# Fitting a nanobody to the toxin CcdB

The target is CcdB from Alphaproteobacteria, a member of a toxin family known for poisoning DNA gyrase.

Target sequence: MARFDVYRLAGRGEARFVLDVQADLLDALGTRVVVPLLPQGTAPKPAKRLNPVFMVDDCPFVMITQFMAAVPDRDLKKIIASLSLCQDEITQALDLLLTGF

The binding site spans largely nonpolar strands, several neighboring loops and a charged helical segment. The binder is a nanobody, a single antibody domain with three variable loops (CDR1, CDR2 and CDR3).

Starting nanobody: EVQLVESGGGLVQAGGSLRLFCAASGFTGRLLFMSWLRQAPGKRREWVALIYSSGTLQYADSVKDRFTISRDNAKNTVSLQMNSLKPEDTAIYFCARFEAIYSGGSVSWFLYWGQGTQVTVSS

The predicted pose of the binder on its target:
């Protein structure tokens, strides 16, 4: 369980991927802050910087930064990818949402 | 028992109009947005139009000023008015719903779509 890991959440429907955006230093809180990833063909038009697009399982997914939420650690079971190499784009999206910069 | 049902598709001459409808039933999550998608033969599915729960609208550049999405909350339907249709608008059109379910101190996000309705625009 690490920042920038991508998980599949249990449930019905499609687009069940979430991106862990919580700092690794804060790994003992019992919860992680996550954002949903939606397939580019079904997601809203990405806003520049706010909604970057990443490849997951060879398909483009949009980071829907504004829909962030906290989930219990126990819900984050199967890592399917890591977006650690995209940390600059992810951090810029979070900074824009939370600070305006 | 969640269900999205599209209707209103058909064959139309270029320059004509069609109105698609999407009826939603059985959903218990918090609506985030409803959208119309389309997929032409041999092409990737593409986003066409979207209405957020707030009422804010978005359109793909290829349909802007020709298509209008609207929502009827009383009938739990979303519609797509398609004017000035072109042969390149030929596709299966799908209604989609994105929602959040909050339960047990957690959240899950779900994207659903229906079976689609065929729109064919002849030249």
């Amino acid at each position: 369980m690490a920042r920038f890991d991508v998980y599949r959440l249990a449930g019905r429907g499609e687009a069940r991927f979430v991106l862990d955006v919580q700092a690794d230093l804060l790994d003992a809180l019992g919860t992680r802050v996550v954002v949903p990833l939606l397939p580019q063909g079904t997601a809203p038009k990405p806003a520049k910087r706010l909604n970057p697009v990443f490849m997951v399982d060879d398909c483009p997914f949009v980071m829907i930064t504004q829909f962030m939420a906290a989930v219990p650690d126990r819900d984050l079971k199967k890592i399917i990818a890591s977006l650690s190499l995209c940390q600059d784009e992810i951090t810029q999206a979070l900074d824009l949402l939370l600070t305006g910069f | 028992e969640v269900q999205l049902v599209e209707s209103g598709g058909g064959l139309v001459q270029a320059g004509g109009s069609l109105r698609l409808f999407c009826a939603a039933s059985g959903f218990t999550g918090r609506l985030l947005f409803m959208s119309w998608l389309r997929q032409a033969p041999g092409k990737r599915r593409e986003w066409v139009a979207l209405i957020y729960s707030s009422g804010t609208l978005q359109y793909a550049d290829s349909v802007k000023d020709r298509f209008t999405i609207s929502r009827d909350n009383a009938k739990n339907t979303v519609s797509l008015q398609m004017n000035s249709l072109k042969p390149e608008d030929t596709a299966i059109y799908f209604c989609a719903r994105f929602e959040a379910i909050y339960s047990g101190g957690s959240v899950s996000w779900f994207l659903y779509w229906g079976q689609g309705t065929q729109v064919t625009v002849s030249s």

Residues are numbered sequentially along each chain, not by an antibody scheme. All structures and outcomes here are computed predictions rather than measurements, and real binding may differ.

## 1. S35F/Y52N

In the nanobody, Ser35 grazes target Thr42, and Tyr52 rests on target Pro44. Mutating both is predicted to impair binding, so the starting design stays. The model cannot place the mutant with confidence. Crowding by Phe35 or loss of the tyrosine ring could be responsible.

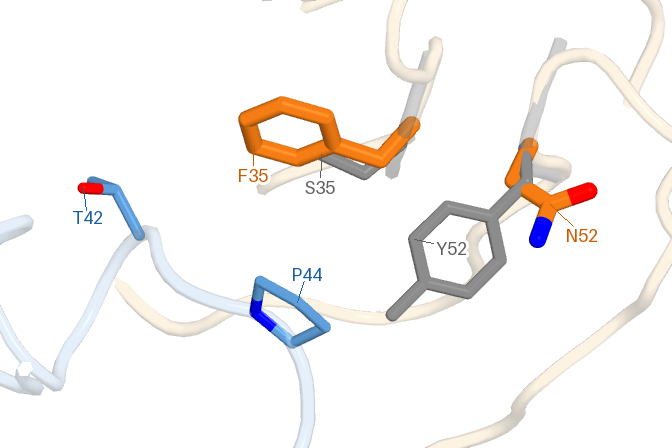
S35F/Y52N near target Thr42 and Pro44, with old side chains gray, new ones orange and target residues blue. In every panel, a dashed line is a polar contact in that particular model; the text goes by what most predictions agree on, which may be fewer bonds.

## 2. F98Y

Phe98 in CDR3 lies against target Leu38 and Phe67. With tyrosine, the design is more likely to bind, by the model, and F98Y is carried forward. Tyr98 keeps both partners, while binder Phe110 loses contact with target Gly11. The contacts do not explain why the added hydroxyl helps.

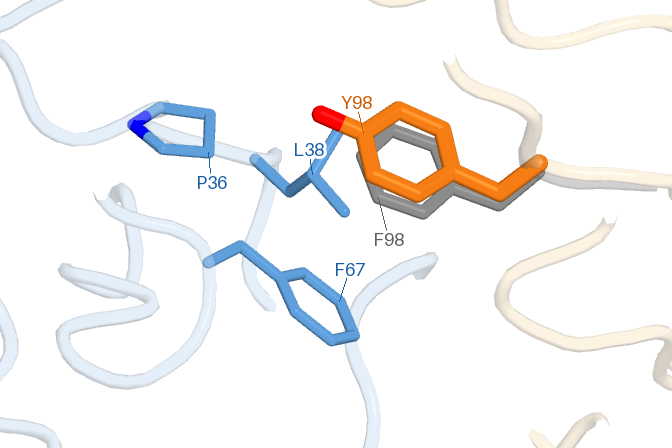
F98Y beside target Pro36, Leu38 and Phe67.

## 3. F110D

In the best design so far, Phe110 of CDR3 leans on target Arg16. Aspartate is predicted to improve binding and is kept. Asp110 forms a salt bridge with Arg16, although one between binder Arg45 and target Glu14 disappears. A carboxylate probably complements the positive arginine better than a phenyl ring does.

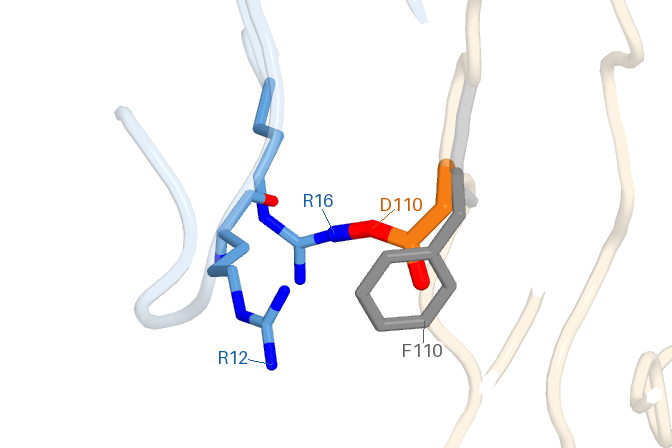
F110D with target Arg12 and Arg16.

## 4. L50V

Leu50 in CDR2 touches target Pro44. Shortening it to valine leaves predicted binding about the same, and leucine stays. Val50 still reaches the proline, which binder Trp47 now touches too. Binder Trp113 gains contact with target Glu14, but binder Gln58 loses its hydrogen bond to target Lys45, so the changes may cancel.

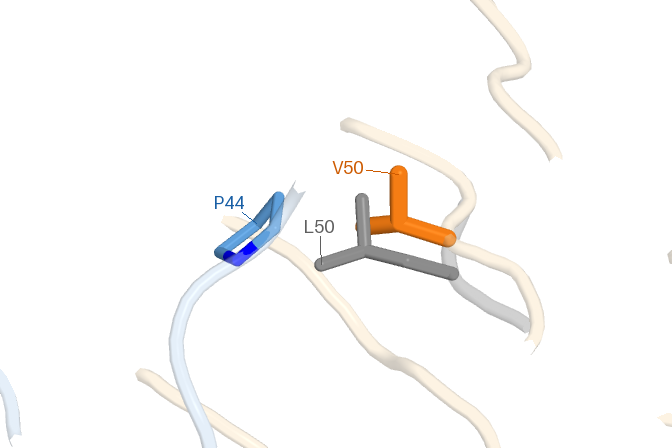
L50V next to target Pro44.

## 5. Q58D

Gln58 in CDR2 lies along target Lys45 and hydrogen-bonds to its backbone. Aspartate is predicted to impair binding and is set aside. Asp58 makes no stable contact, and binder Tyr52 leaves target Pro44. In these surroundings, the shorter side chain apparently gives up glutamine's interactions without engaging the lysine's charge.

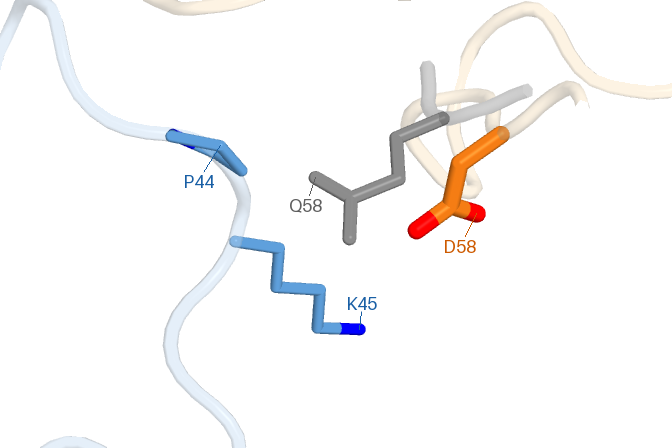
Q58D near target Pro44 and Lys45.

## 6. W109V

Trp109 in CDR3 covers target Leu9, Val18, Val34, Pro36 and Ala69. The valine design is far less likely to bind, by the model, and is dropped. No reliable binding arrangement emerges. Valine is hydrophobic but probably much too small to span this patch.

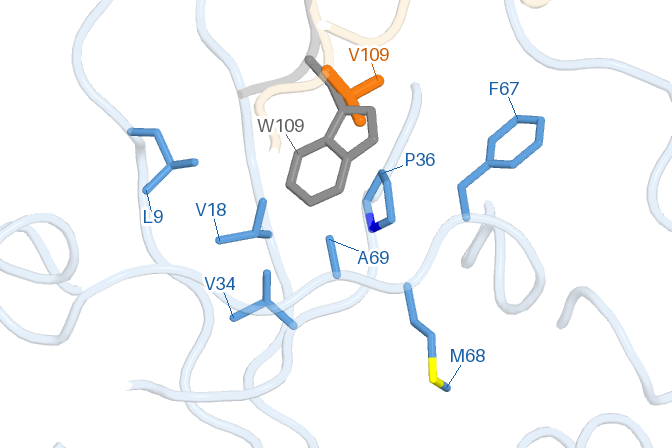
W109V amid target Leu9, Val18, Val34, Pro36 and Ala69.

## 7. L32R

Leu32 in CDR1 sits against target Phe67. Arginine is predicted to impair binding severely, so leucine remains. Arg32 still touches Phe67, and binder Asp110 adds packing against target Arg16. Lost contacts therefore offer no explanation, and the cost may lie in holding a charge against a nonpolar surface.

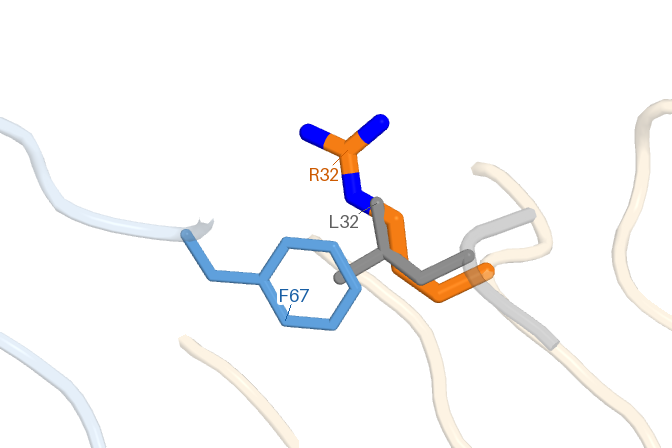
L32R beside target Phe67.

## 8. G104N/S106R

In CDR3, the Gly104 backbone hydrogen-bonds to target Arg74, while Ser106 touches target Pro72 and hydrogen-bonds to target Asp75. The double mutation makes little difference to predicted binding and is not kept. Arg106 retains Pro72 and forms a salt bridge with Asp75, but it approaches the positive Arg74, and Asn104 has no lasting contact. Repulsion and the lost backbone bond plausibly offset the new attraction.

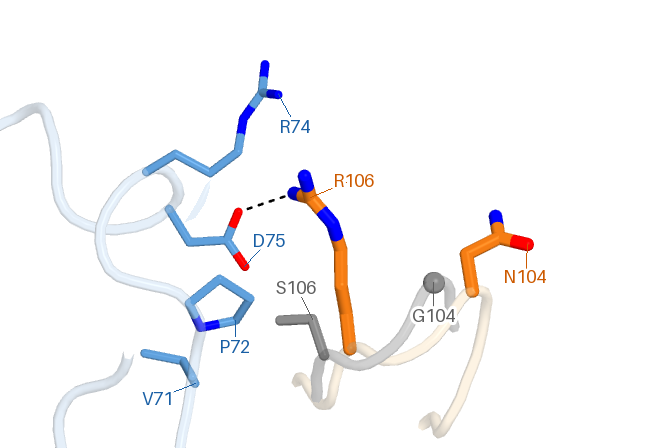
G104N/S106R with target Pro72, Arg74 and Asp75.

## 9. L111M

Leu111 in CDR3 contacts target Thr42. Methionine is predicted to improve binding and joins the best design so far. Met111 reaches target Leu38, and its backbone bonds to that of target Glu14, restoring a hydrogen bond present in the starting design. The flexible, unbranched side chain may let the loop settle more comfortably.

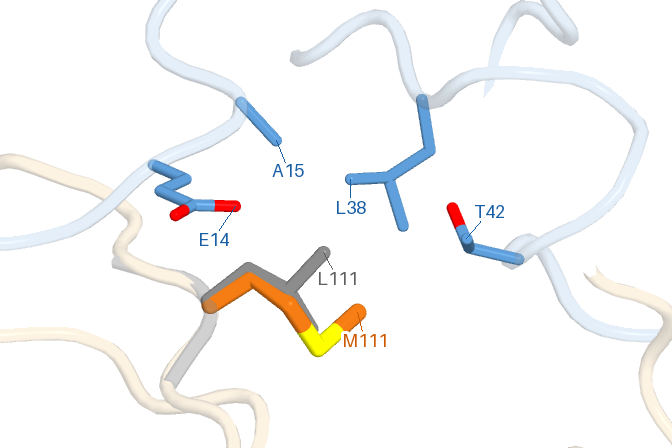
L111M among target Glu14, Leu38 and Thr42.

## 10. Q58Y/Y112F

Binder Gln58 holds the backbone of target Lys45, and Tyr112 in CDR3 lies over target Arg12 and Gly13. By the model, this pair makes binding far less likely, and it is discarded. Phe112 keeps both neighbors, but Tyr58 finds no consistent partner. Salt bridges from binder Asp61 to target Lys45 and from binder Asp110 to target Arg16 also vanish. These losses probably matter, though neither mutation can be blamed alone.

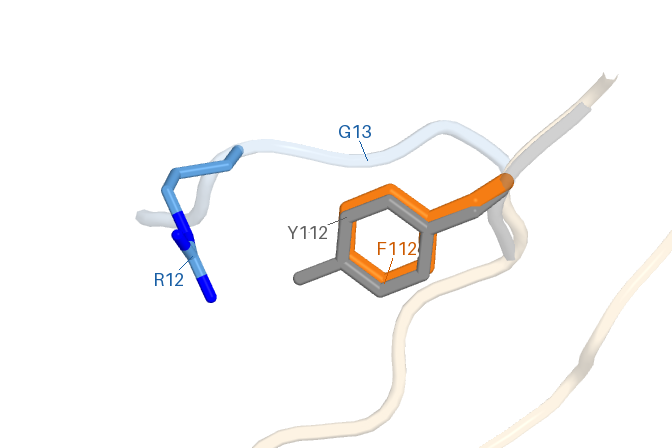
Y112F beside target Arg12 and Gly13.

## 11. W109L

Binder Trp109 covers its nonpolar patch and here also hydrogen-bonds to the backbone of target Phe67. Leucine is predicted to impair binding greatly, so tryptophan stays. The model finds no convincing complex. Like valine, leucine lacks the broad, flat indole surface that this patch seems to need.

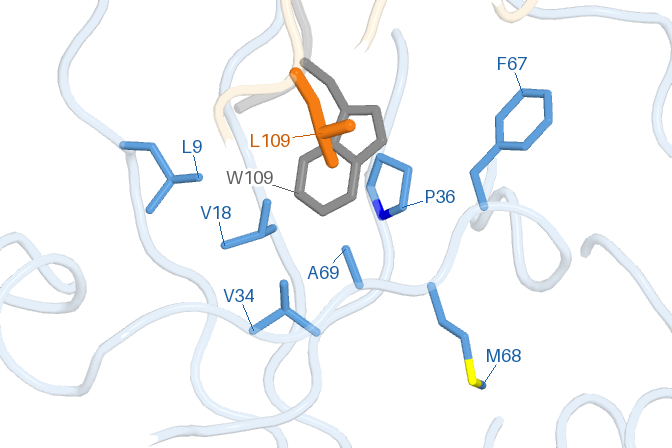
W109L with target Leu9, Val18, Val34, Pro36, Phe67 and Ala69.

## 12. T28E

Thr28 in CDR1 only brushes target Arg12. With glutamate, predicted binding is essentially unchanged, and threonine is retained. Glu28 forms no persistent contact, which suggests that an opposite charge at the rim does not guarantee a salt bridge.

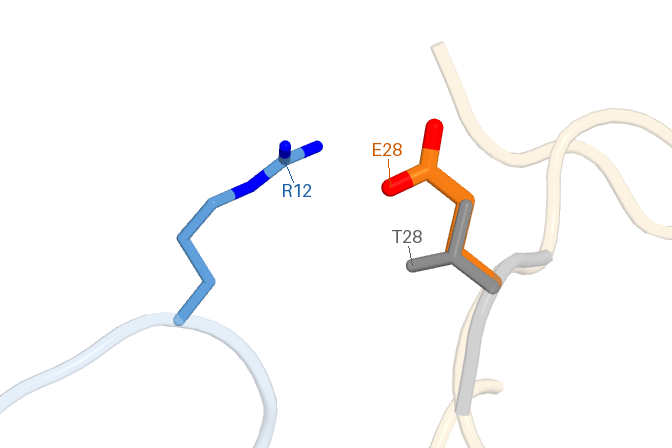
T28E near target Arg12.

## 13. I101V

Ile101 in CDR3 also makes marginal contact with target Arg12. The valine design is about as likely to bind, by the model, and is not adopted. Val101 has no regular target partner, and there was probably little to lose.

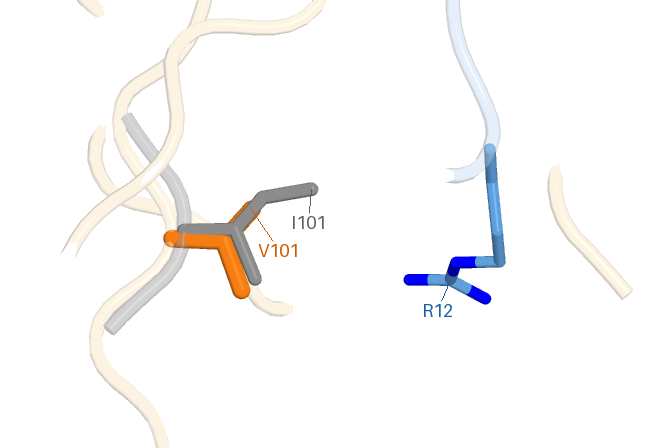
I101V near target Arg12.

## 14. L50M/Y98W

Binder Leu50 meets target Pro44, and binder Tyr98 meets target Leu38 and Phe67. Together, the mutations are predicted to impair binding sharply, and neither is kept. Both positions retain their partners, Trp98 adds target Pro36, and the backbone of binder Trp109 bonds to target Arg16. However, binder Phe33 loses target Phe67. The bulkier indole may displace it, although Met50 could share the blame.

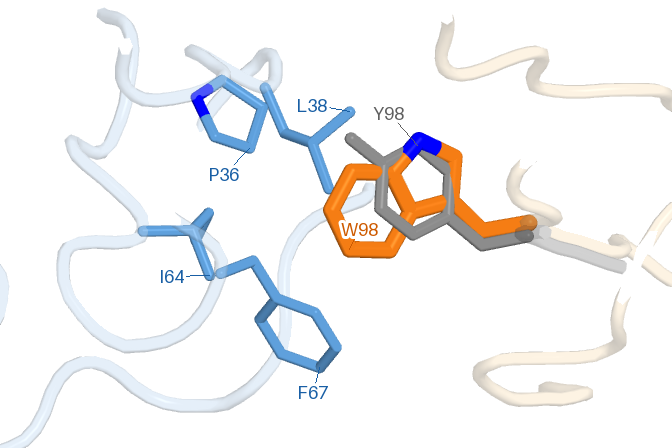
Y98W among target Pro36, Leu38, Ile64 and Phe67.

## 15. L50V/Q58D

In CDR2, Leu50 touches target Pro44, and Gln58 bonds to the backbone of target Lys45. The combination is predicted to improve binding and becomes the best design so far. Val50 keeps Pro44, and Asp58 now forms a salt bridge with Lys45. Binder Trp47 and Met111 gain contacts with target Pro44 and Thr42, respectively.

Separately, L50V is neutral and Q58D unfavorable, so the smaller valine may let the aspartate reach the lysine. Both single mutations precede L111M, however, so Met111 may also contribute.

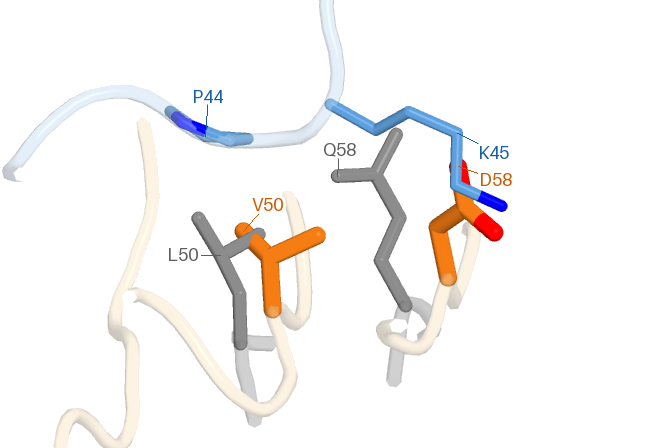
L50V/Q58D beside target Pro44 and Lys45.

## 16. Y59R

Tyr59 in CDR2 hydrogen-bonds to target Lys45 through its backbone. Arginine has no clear effect on predicted binding, so tyrosine stays. Arg59 only skims Lys45, and binder Tyr52 loses target Pro44. The contacts leave unexplained why these losses cost so little.

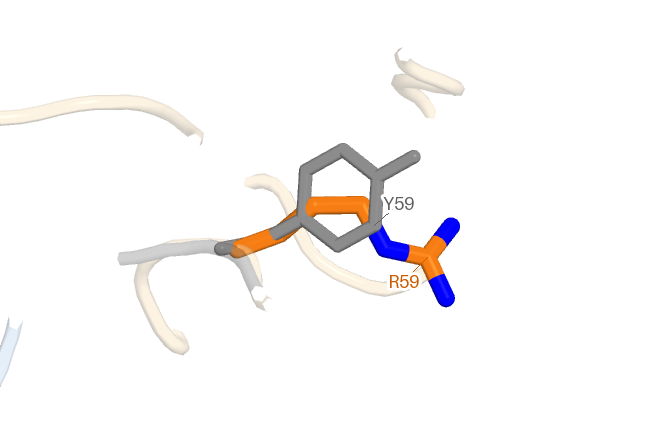
Y59R, with no target residue near enough to show.

## 17. Y52F/Y98W

Binder Tyr52 touches target Pro44 and Phe67, while binder Tyr98 touches target Leu38 and Phe67. This design is less likely to bind, by the model, and is rejected. Phe52 keeps only Pro44. Trp98 adds target Pro36 and Ile64, but binder Phe33 again loses target Phe67. The recurrence suggests crowding by Trp98, although that mutation is never tested alone.

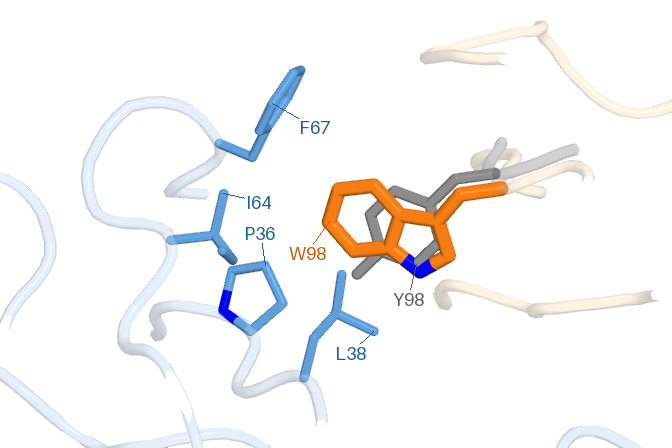
Y98W with target Pro36, Leu38, Ile64 and Phe67.

## 18. W109V

With Val50, Asp58 and Met111 now in the binder, its Trp109 still spans target Leu9, Val18, Val34, Pro36 and Ala69. Valine is again predicted to impair binding severely and is dropped. The complex cannot be modelled with confidence, so the gains elsewhere apparently cannot replace the indole.

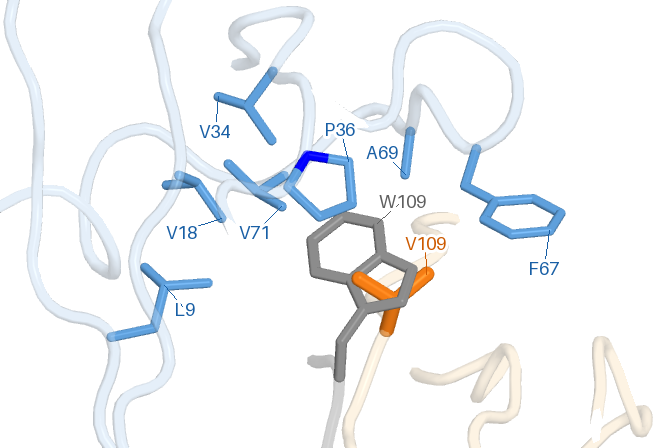
W109V facing target Leu9, Val18, Val34, Pro36 and Ala69.

## 19. S106Y

Ser106 in CDR3 touches target Pro72 and hydrogen-bonds to target Asp75. Tyrosine makes binding less likely, by the model, and serine stays. Tyr106 lies against target Thr31, Val71 and Pro72, and binder Val107 gains target Ala69. Yet the bond to Asp75 is gone, as is that between binder Gly104 and target Arg74. The extra packing seems not to repay these polar losses.

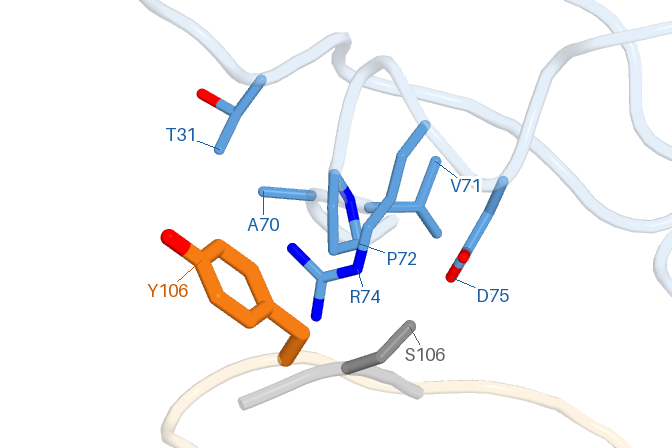
S106Y among target Thr31, Val71, Pro72, Arg74 and Asp75.

## What CcdB wants from a binder

The best design overall is design 15, which carries L50V/Q58D/F98Y/F110D/L111M. By the model, it is far more likely to bind than the starting nanobody, and its interface is predicted with confidence.

Final sequence: EVQLVESGGGLVQAGGSLRLFCAASGFTGRLLFMSWLRQAPGKRREWVAVIYSSGTLDYADSVKDRFTISRDNAKNTVSLQMNSLKPEDTAIYFCARYEAIYSGGSVSWDMYWGQGTQVTVSS

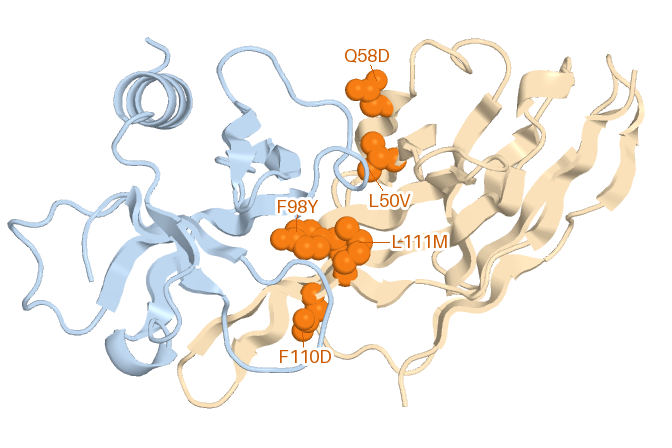
The final complex, with the target pale blue, the binder pale orange and the mutated side chains as orange spheres.

Most clearly, the predictions favor tryptophan at binder position 109, over the target's nonpolar strands. Around target Leu38 and Phe67, they favor the binder's Leu32, Tyr98 and flexible Met111, with Phe33 left undisturbed. Binder Trp47, Val50 and Tyr52 enclose target Pro44.

Beside this core, they favor aspartates that reach the target's basic residues: binder Asp110 for target Arg16 and, when Val50 and Met111 accompany it, binder Asp58 alongside Asp61 for target Lys45. Binder position 106 suits a polar partner for target Asp75, such as serine.

The predictions argue against smaller aliphatic residues at binder position 109, arginine at 32, tyrosine at 106 and, less certainly, tryptophan at 98. Added bulk tends to fare poorly when it displaces existing contacts, and the rim mutations at 28 and 101 offer little.